Designing a nanobody against a fungal CENP-V/GFA domain protein

How does a binder hold a surface where oily side chains, many of them flexible methionines, lie among charged groups and backbone? Covering nonpolar atoms releases water, but any polar group covered along with them needs a new partner. This is the problem posed by our target, a CENP-V/GFA domain-containing protein from Teratosphaeriaceae, or possibly one domain of it. All structures and changes in binding here are computed, and none is measured.

Target sequence: MPDFPWPEATEEEATYDLHCHCGTIRYTITISPPLYAEHSAKGDQYPAVECACSWCQRNGEICVHPLSKNVKWIHGGDHRNEYYFGKKIAPHWFCKTCASTLGGDMGPLMKKMGMEERMTINLRMLKDFDRTKLKINPVTAMKEAQPKYEDYIDRLYAESNEK

Starting nanobody: QVKLEESGGGLVQAGGSLRLSCAASGRTWHFFSDGWFRQTPGKERELVAAIQWNGKKTHYADSVKGRFTISRDNAKSTVYLQMNSLKPEDTAVYYCAAIFFSFFMLYWGPGTQVTVSS

Computed backbone of the complex, before any changes:
Amino acid sequence: MPDFPWPEATEEEATYDLHCHCGTIRYTITISPPLYAEHSAKGDQYPAVECACSWCQRNGEICVHPLSKNVKWIHGGDHRNEYYFGKKIAPHWFCKTCASTLGGDMGPLMKKMGMEERMTINLRMLKDFDRTKLKINPVTAMKEAQPKYEDYIDRLYAESNEK
Amino acid sequence: QVKLEESGGGLVQAGGSLRLSCAASGRTWHFFSDGWFRQTPGKERELVAAIQWNGKKTHYADSVKGRFTISRDNAKSTVYLQMNSLKPEDTAVYYCAAIFFSFFMLYWGPGTQVTVSS
């Protein structure tokens, strides 16, 4: 099992269309190897990640990590809201209108580590999404990622006189 | 649970050497990249060196190229920073860092002091 959430690129790549549920945010990713086996002459297939961290588990995200330069915001890119959690280092994006979760921006953190910038992209936003066309690897190690799941019930009582 | 612990810091004379170690409890295959950062009072932490899990790609700050070497031993879940030809400018708290790139998670150790006297 690779330690990376993304494979090494090959000489084959493909471009895929994505959009949020309401359609306001439209974008493409170019990724190598291709997401679908039939898009590769060699049958290579990018293994997407089904993450078990507290955020992804609650949102059902299926992620890939393209280079930031290979993500193009075609329409409505400014219609994203941002959510920060944990150490609040990087934004997680969702649509202002339909709440679709899109992924997030790893770029500044990767640049600090001397690496090419990447984004996390939620493949559930693929045009004509079909789980059976994807190679999906579960990543159970992310259950240990901070922050772990909390129900936060005590936070609610601390903000209320009706304890 | 991921935990990072640095060791090997201390006082050394200019021109000397130190080897820092960062032991990770948990699984090193969980980390995409490991790095060493350093910080002096009143400044932001700066990257010193980084290494990918497979050891094939490294990156060094210009100020340490040719003097410092980062390496990792996956069997021991440990990352090393060999620091040679130390200068007083290298005096800082050195932090080990590890990243899960899928989820923007950055883990730090508590830091170890390196002091280089003239």
């Amino acid at each position: 099992m690779p330690d990376f959430p993304w494979p090494e690129a090959t000489e084959e790549e493909a471009t895929y269309d994505l959009h949020c549920h309401c359609g306001t945010i439209r974008y493409t990713i170019t990724i190598s190897p291709p997401l679908y086996a039939e898009h590769s002459a060699k049958g290579d297939q990018y293994p997407a990640v089904e993450c078990a961290c507290s955020w992804c588990q609650r949102n059902g995200e299926i992620c890939v990590h393209p280079l930031s330069k290979n993500v193009k915001w075609i329409h409505g890119g400014d219609h994203r809201n941002e959510y920060y959690f944990g150490k609040k280092i990087a934004p997680h994006w969702f649509c202002k209108t339909c709440a679709s979760t899109l992924g997030g921006d790893m770029g500044p953190l990767m640049k600090k580590m001397g690496m090419e910038e990447r984004m996390t992209i939620n493949l559930r936003m693929l045009k004509d999404f079909d789980r059976t066309k994807l190679k999906i690897n579960p990543v159970t190690a992310m259950k240990e990622a901070q922050p772990k799941y909390e129900d936060y019930i005590d936070r609610l009582y601390a903000e209320s006189n009706e304890k | 649970q991921v935990k990072l612990e640095e060791s090997g810091g201390g006082l050394v004379q200019a021109g000397g050497s130190l080897r820092l170690s960062c032991a990770a409890s948990g699984r090193t295959w969980h980390f995409f990249s490991d790095g060493w950062f350093r910080q002096t009072p009143g400044k932001e932490r700066e990257l010193v060196a980084a290494i990918q899990w497979n050891g094939k790609k490294t990156h060094y700050a210009d100020s340490v190229k040719g003097r410092f070497t980062i390496s990792r031993d996956n069997a021991k879940s440990t990352v090393y920073l060999q620091m040679n030809s130390l200068k007083p400018e290298d005096t800082a708290v050195y932090y080990c860092a590890a990243i899960f790139f899928s989820f923007f998670m950055l883990y730090w150790g508590p830091g170890t002091q390196v002091t280089v006297s003239s």

Numbering runs sequentially along each chain and follows no antibody scheme. The starting nanobody lays its CDR3 loop against the target's H65, H92, M106, L109 and M142, while its framework residues F37 and L47 cover the target's M113. Every substitution is in the binder, and each design is made from, and compared with, the best design so far.

1. What happens with K to N at position 57 in CDR2 and S to L at position 102 in CDR3? Result: the pair is predicted to be helpful, and both are carried forward. Position 57 makes no lasting contact before or after. The binder's S102 reaches only the target's H65, whereas leucine also meets P5, V139 and M142. Filling this largely nonpolar patch is a plausible cause, though the pose also shifts and neither substitution is tested alone.

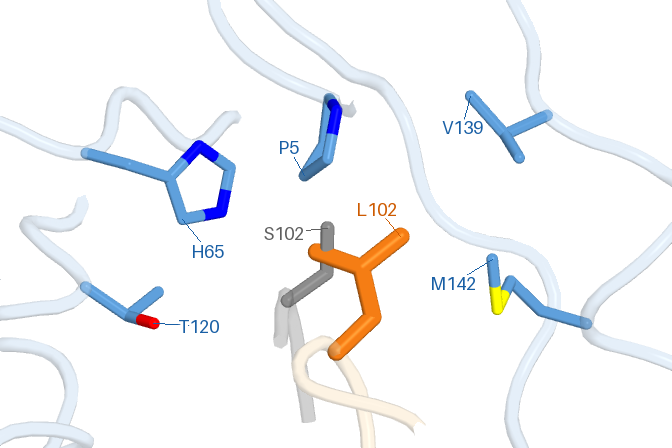
S to L at position 102 near the target's P5, H65, V139 and M142, with the old side chain gray, the new one orange and target residues blue. These views use one predicted model apiece and draw its polar contacts as dashes; the text counts only contacts that most of the models share.

2. How about F to R at position 31 in CDR1? Result: predicted affinity decreases sharply, and the substitution is dropped. The binder's F31 lies against the target's P2, F4, P5, V139 and M142, all nonpolar, so a charge probably fits poorly there. This variant cannot be placed reliably on the target, which leaves the contacts of the arginine unknown.

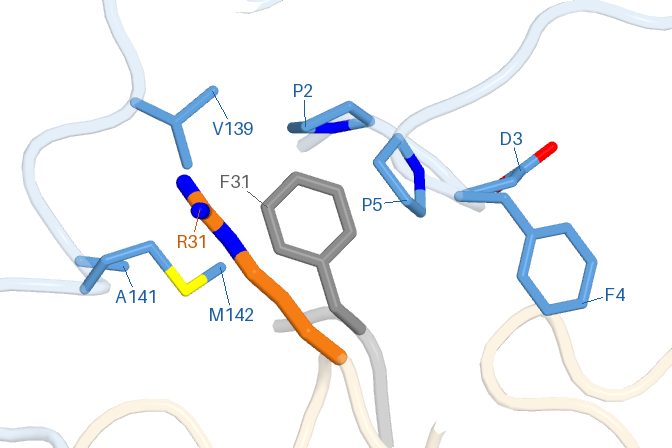
F to R at position 31, laid onto the earlier design's pose, near the target's P2, F4, P5, V139 and M142.

3. Suppose two CDR3 neighbours trade side chains, with L to F at position 102 and F to L at position 103? Result: predicted affinity is essentially unchanged, and neither is kept. The binder's F102 holds the target's P5 and M142 but loses H65 and V139. Its L103 retains the target's C53 and A145 while giving up C51 and M142. Either these contacts matter little or the two effects offset each other.

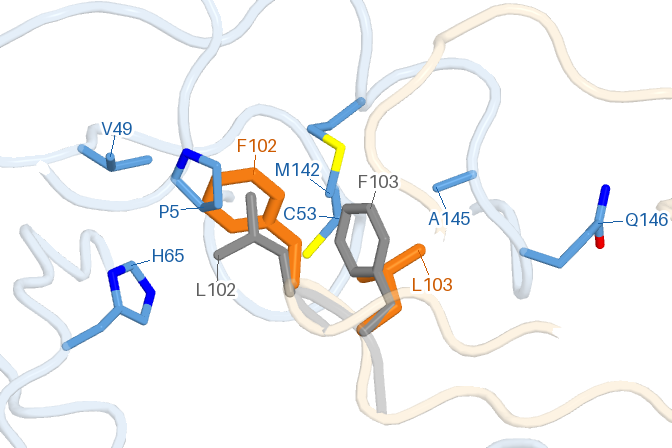
L to F at position 102 and F to L at position 103, near the target's P5, C53, H65, M142 and A145.

4. What does I to W at position 99, at the start of CDR3, do? Result: it is predicted to be harmless but no improvement, so isoleucine stays. The binder's I99 touches the target's L109 and M113, and tryptophan keeps only M113. The pose shifts, bringing the binder's W53 against the target's W6 and M115. The interface seems to absorb the larger ring by rearranging.

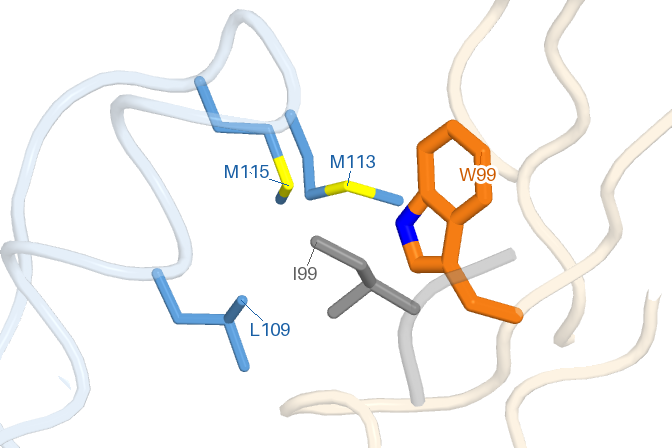
I to W at position 99, beside the target's L109, M113 and M115.

5. And F to A at position 103 in CDR3? Result: this design is predicted to bind more tightly and becomes the best design so far. The binder's F103 contacts the target's C51, C53, M142 and A145, whereas alanine only grazes Q146. Those losses do not explain a gain. However, the binder's F101 now reaches the target's L109 and M113, so removing the ring may let the loop settle better.

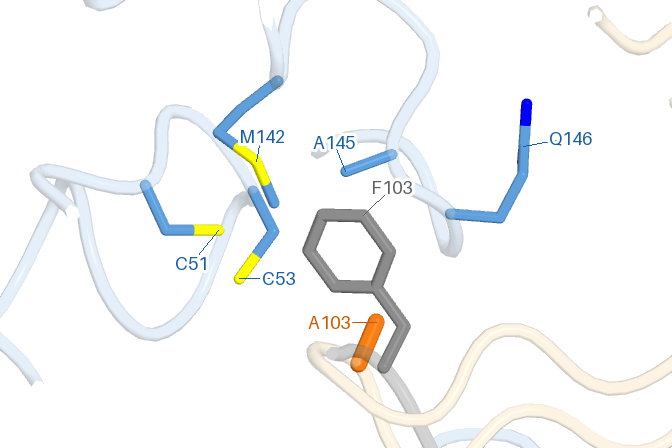
F to A at position 103, near the target's C51, C53, M142, A145 and Q146.

6. What follows from S to V at position 33 in CDR1 with Q to S at position 52 in CDR2? Result: predicted affinity increases, and both are kept. The binder's S33 only brushes the target's M113, while valine gives that methionine a nonpolar partner. The binder's Q52 rests on the target's M115; serine instead hydrogen bonds to D3 and touches F4. Both changes make chemical sense, and their shares of the gain cannot be separated.

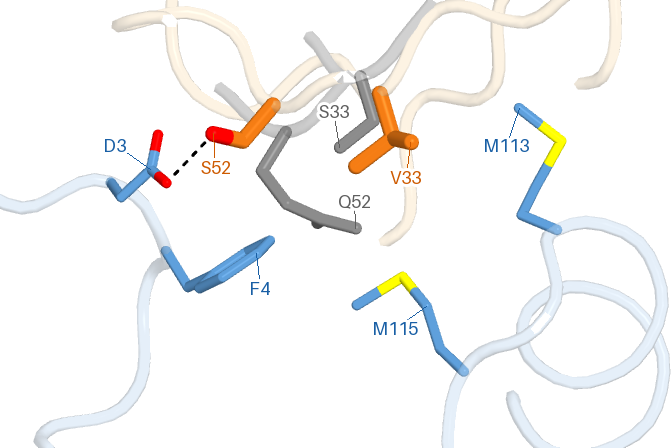
Q to S at position 52 and S to V at position 33, near the target's D3, F4, M113 and M115.

7. What comes of I to L at position 99 in CDR3? Result: the substitution is predicted to be neutral and is not adopted. Leucine keeps the target's L109 and M113 and adds M110, while the binder's F101 loses L109. Moving the branch of the side chain appears to redistribute contact along this target helix without a net benefit.

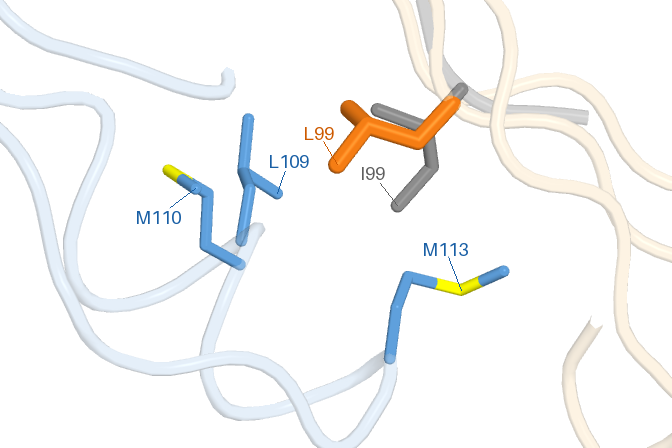
I to L at position 99, beside the target's L109, M110 and M113.

8. How does F to Y at position 100 in CDR3 fare? Result: it is predicted to be harmful, so phenylalanine remains. Both rings meet the target's M142, and tyrosine also reaches A145. Its hydroxyl finds no hydrogen bond to the target, however, and may be costly in these nonpolar surroundings. Farther away, the backbone of the binder's N54 loses a hydrogen bond to the target's D3.

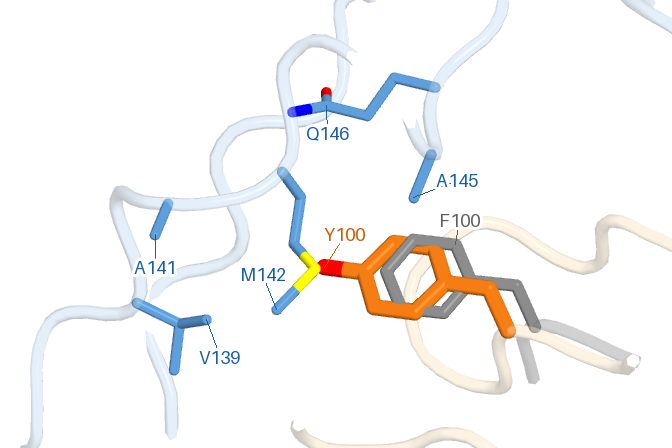
F to Y at position 100, near the target's V139, M142 and A145.

9. What about M to E at position 105 in CDR3? Result: predicted affinity holds about steady, and methionine stays. The binder's M105 spreads over the target's G86, K87, Q146 and P147. Glutamate keeps only K87 and hydrogen bonds to its backbone, and the pose shifts. A polar bond may be making up for the smaller contact area.

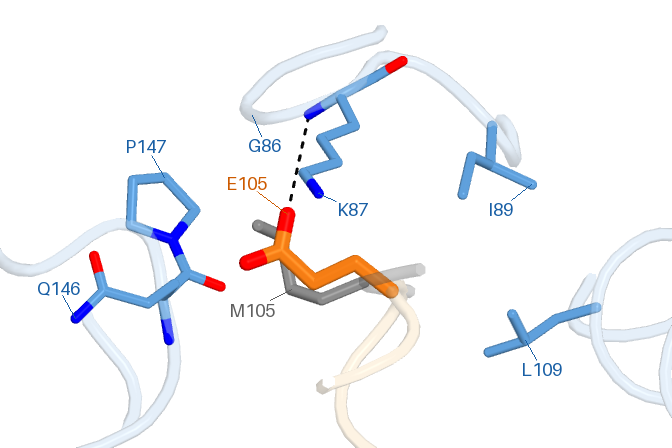
M to E at position 105, near the target's G86, K87, Q146 and P147.

10. Now what of F to D at position 32 in CDR1 with W to R at position 53 in CDR2? Result: the pair is predicted to make little difference and is set aside. The binder's F32 has no lasting contact, and aspartate just skims the target's D3, F4 and P5. Like the tryptophan before it, the binder's R53 touches the target's M1 and hydrogen bonds with P2 and D3. Because these bonds involve backbone atoms, they may tolerate quite different side chains.

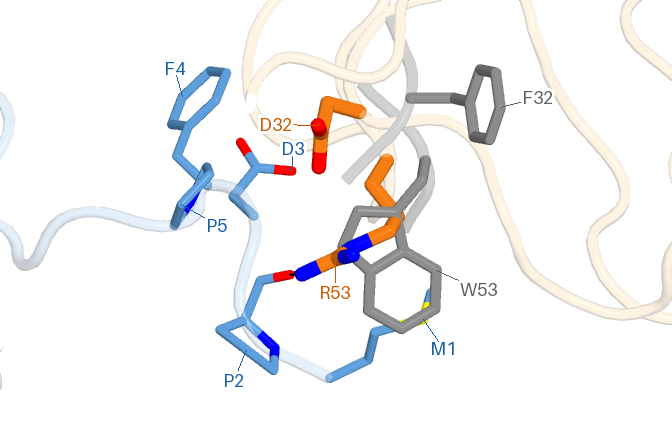
W to R at position 53 and F to D at position 32, near the target's M1 through P5.

11. What happens with A to I at position 50 in CDR2 and F to D at position 100 in CDR3? Result: the design is predicted to bind far more weakly, and both are discarded. Alanine scarcely reaches the target's M113, while isoleucine meets M113 and M115, and the binder's V33 loses M113. The binder's D100 gives up the contact with the target's M142. A charge in this nonpolar spot is a likely cause, but crowding by the isoleucine could also contribute.

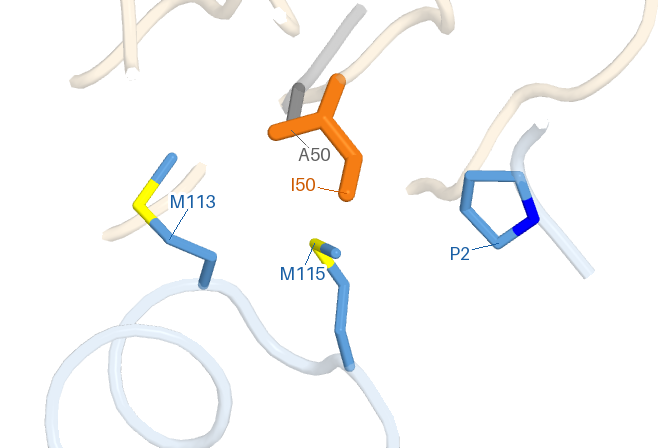
A to I at position 50, near the target's M113 and M115.

12. Suppose we combine F to D at position 32, W to R at position 53, and two CDR3 substitutions, F to V at position 100 and F to Y at position 104? Result: the set is predicted to be helpful, and all four go forward. The binder's D32 touches the target's P5, R53 behaves as in design 10, and V100 preserves the contact with the target's M142. The binder's Y104 stays against the target's A90, H92, G104, D105 and M106, and adds hydrogen bonds to T120 and the backbone of G104. Since the first two substitutions are neutral as a pair, the gain probably involves CDR3. A hydroxyl with partners is an attractive explanation, though it is not isolated from the valine.

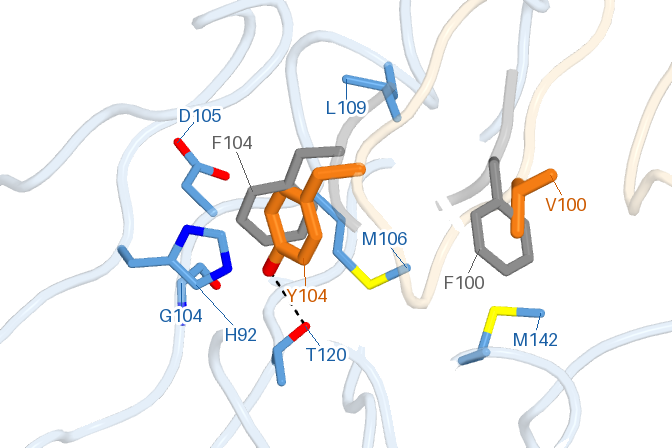
F to Y at position 104 and F to V at position 100, near the target's H92, G104, M106, T120 and M142.

13. What does I to L at position 99 do in this background? Result: predicted affinity increases, and leucine is adopted. It keeps the target's L109 and M113 and now adds M106, while the binder's V33 gains the target's F4 and M115. The same substitution is neutral in design 7, so its value appears to depend on its neighbours, perhaps the altered positions 100 and 104.

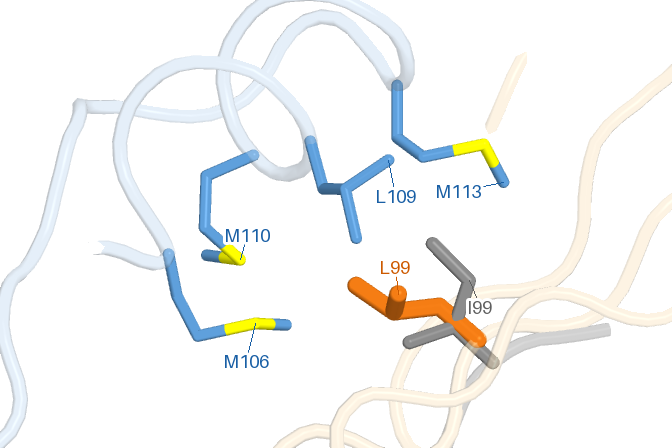
I to L at position 99, beside the target's M106, L109, M110 and M113.

14. How about G to N at position 35, at the end of CDR1? Result: it is predicted to be harmless, without any gain, and glycine stays. Glycine hardly reaches the target's M113, whereas asparagine touches it and hydrogen bonds to its backbone. Meanwhile the binder's F37 loses the target's M113 and its L99 loses L109, so the new contacts seem to displace existing ones.

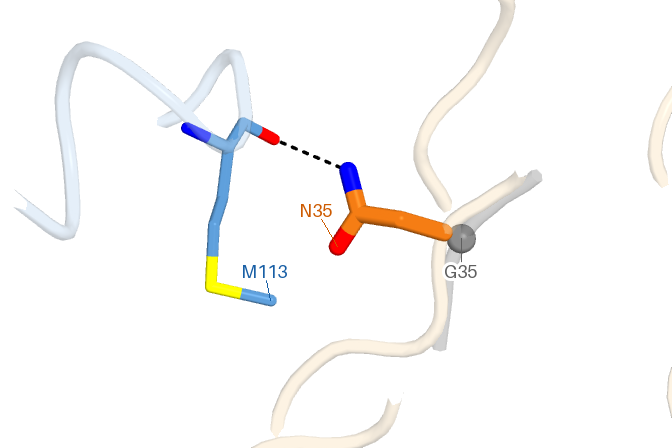
G to N at position 35, beside the target's M113.

15. And G to V at the same position 35? Result: predicted affinity decreases greatly, and valine is rejected. It too touches the target's M113, but forms no hydrogen bond, and the binder's F37 loses the target's K112. Since asparagine is tolerated, size alone is an unlikely reason. Branching close to the backbone may be awkward here, although the contacts do not explain so large a loss.

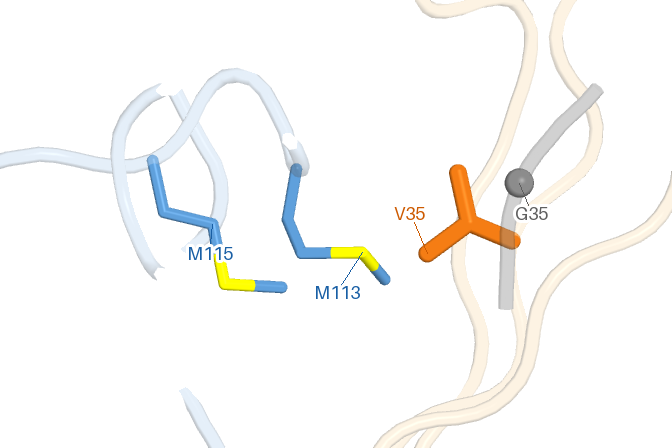
G to V at position 35, near the target's M113 and M115.

16. What comes of Y to D at position 104 with L to P at position 106, both in CDR3? Result: the pair is predicted to be very harmful and is not kept. Aspartate touches the target's A90 and bonds to its backbone, but loses the tyrosine's contacts with H92, G104, M106 and T120. Proline trades the target's K112 and M113 for I89 and L109. Vacating the tyrosine's site probably costs much, though proline may also distort the loop.

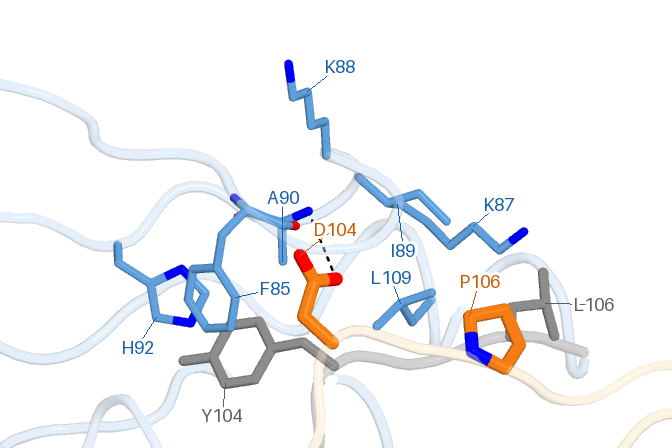
Y to D at position 104 and L to P at position 106, near the target's I89, A90, H92 and L109.

17. What about D to Y at position 34 in CDR1 with F to L at position 101 in CDR3? Result: the design is predicted to bind about as tightly, and neither is adopted. The binder's D34 grazes the target's M113, and tyrosine makes no lasting contact. Compared with F101, the binder's L101 keeps the target's P5, W6 and M110, gains F4, and loses H65, M106 and R118. Nonpolar character may matter more here than the ring, unless the tyrosine is compensating.

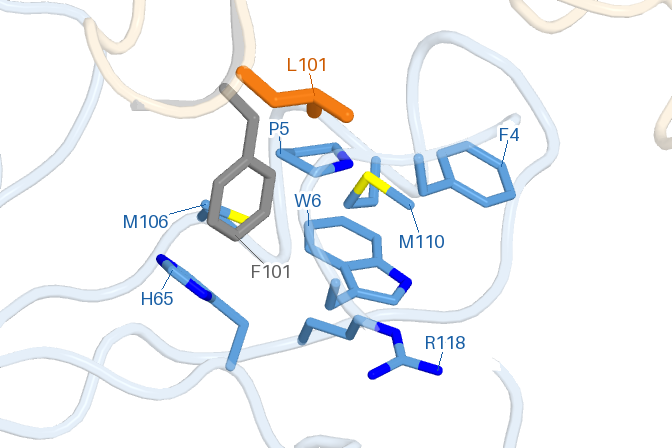
F to L at position 101, near the target's F4, P5, W6, H65, M106, M110 and R118.

The best overall is design 13, which has a confidently modelled interface and is predicted to bind far more tightly than the starting nanobody.

Final nanobody: QVKLEESGGGLVQAGGSLRLSCAASGRTWHFDVDGWFRQTPGKERELVAAISRNGKNTHYADSVKGRFTISRDNAKSTVYLQMNSLKPEDTAVYYCAALVFLAYMLYWGPGTQVTVSS

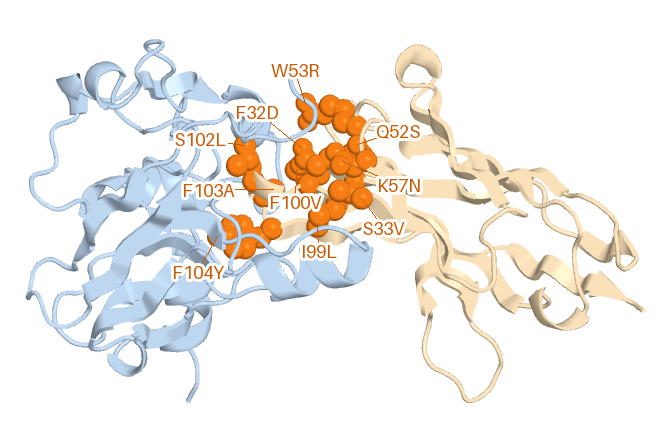
The whole final complex, with the target pale blue, the binder pale orange and side chains that differ from the start as orange spheres.

What, then, does this target want? The predictions favor a largely nonpolar CDR3. The binder's L99 meets the target's M106, L109 and M113, its V100 meets M142, and its F101 and L102 cover the surface around P5. They favor alanine over phenylalanine at binder position 103, and tyrosine at 104, where the hydroxyl can reach the target's T120 and the backbone of G104. Around this core, the binder's V33, F37, L47 and L106 surround the target's M113. Polar CDR2 residues, including S52 and N57, hydrogen bond to the target's D3, and the binder's K56 pairs with the target's E8.

The predictions argue against arginine at binder position 31, valine at 35 and tyrosine at 100. They also disfavor aspartate at 100 or 104, isoleucine at 50 and proline at 106, with less certainty because these are tested only in pairs. Overall they favor nonpolar side chains that fit their neighbours, and polar groups placed where the target offers a partner.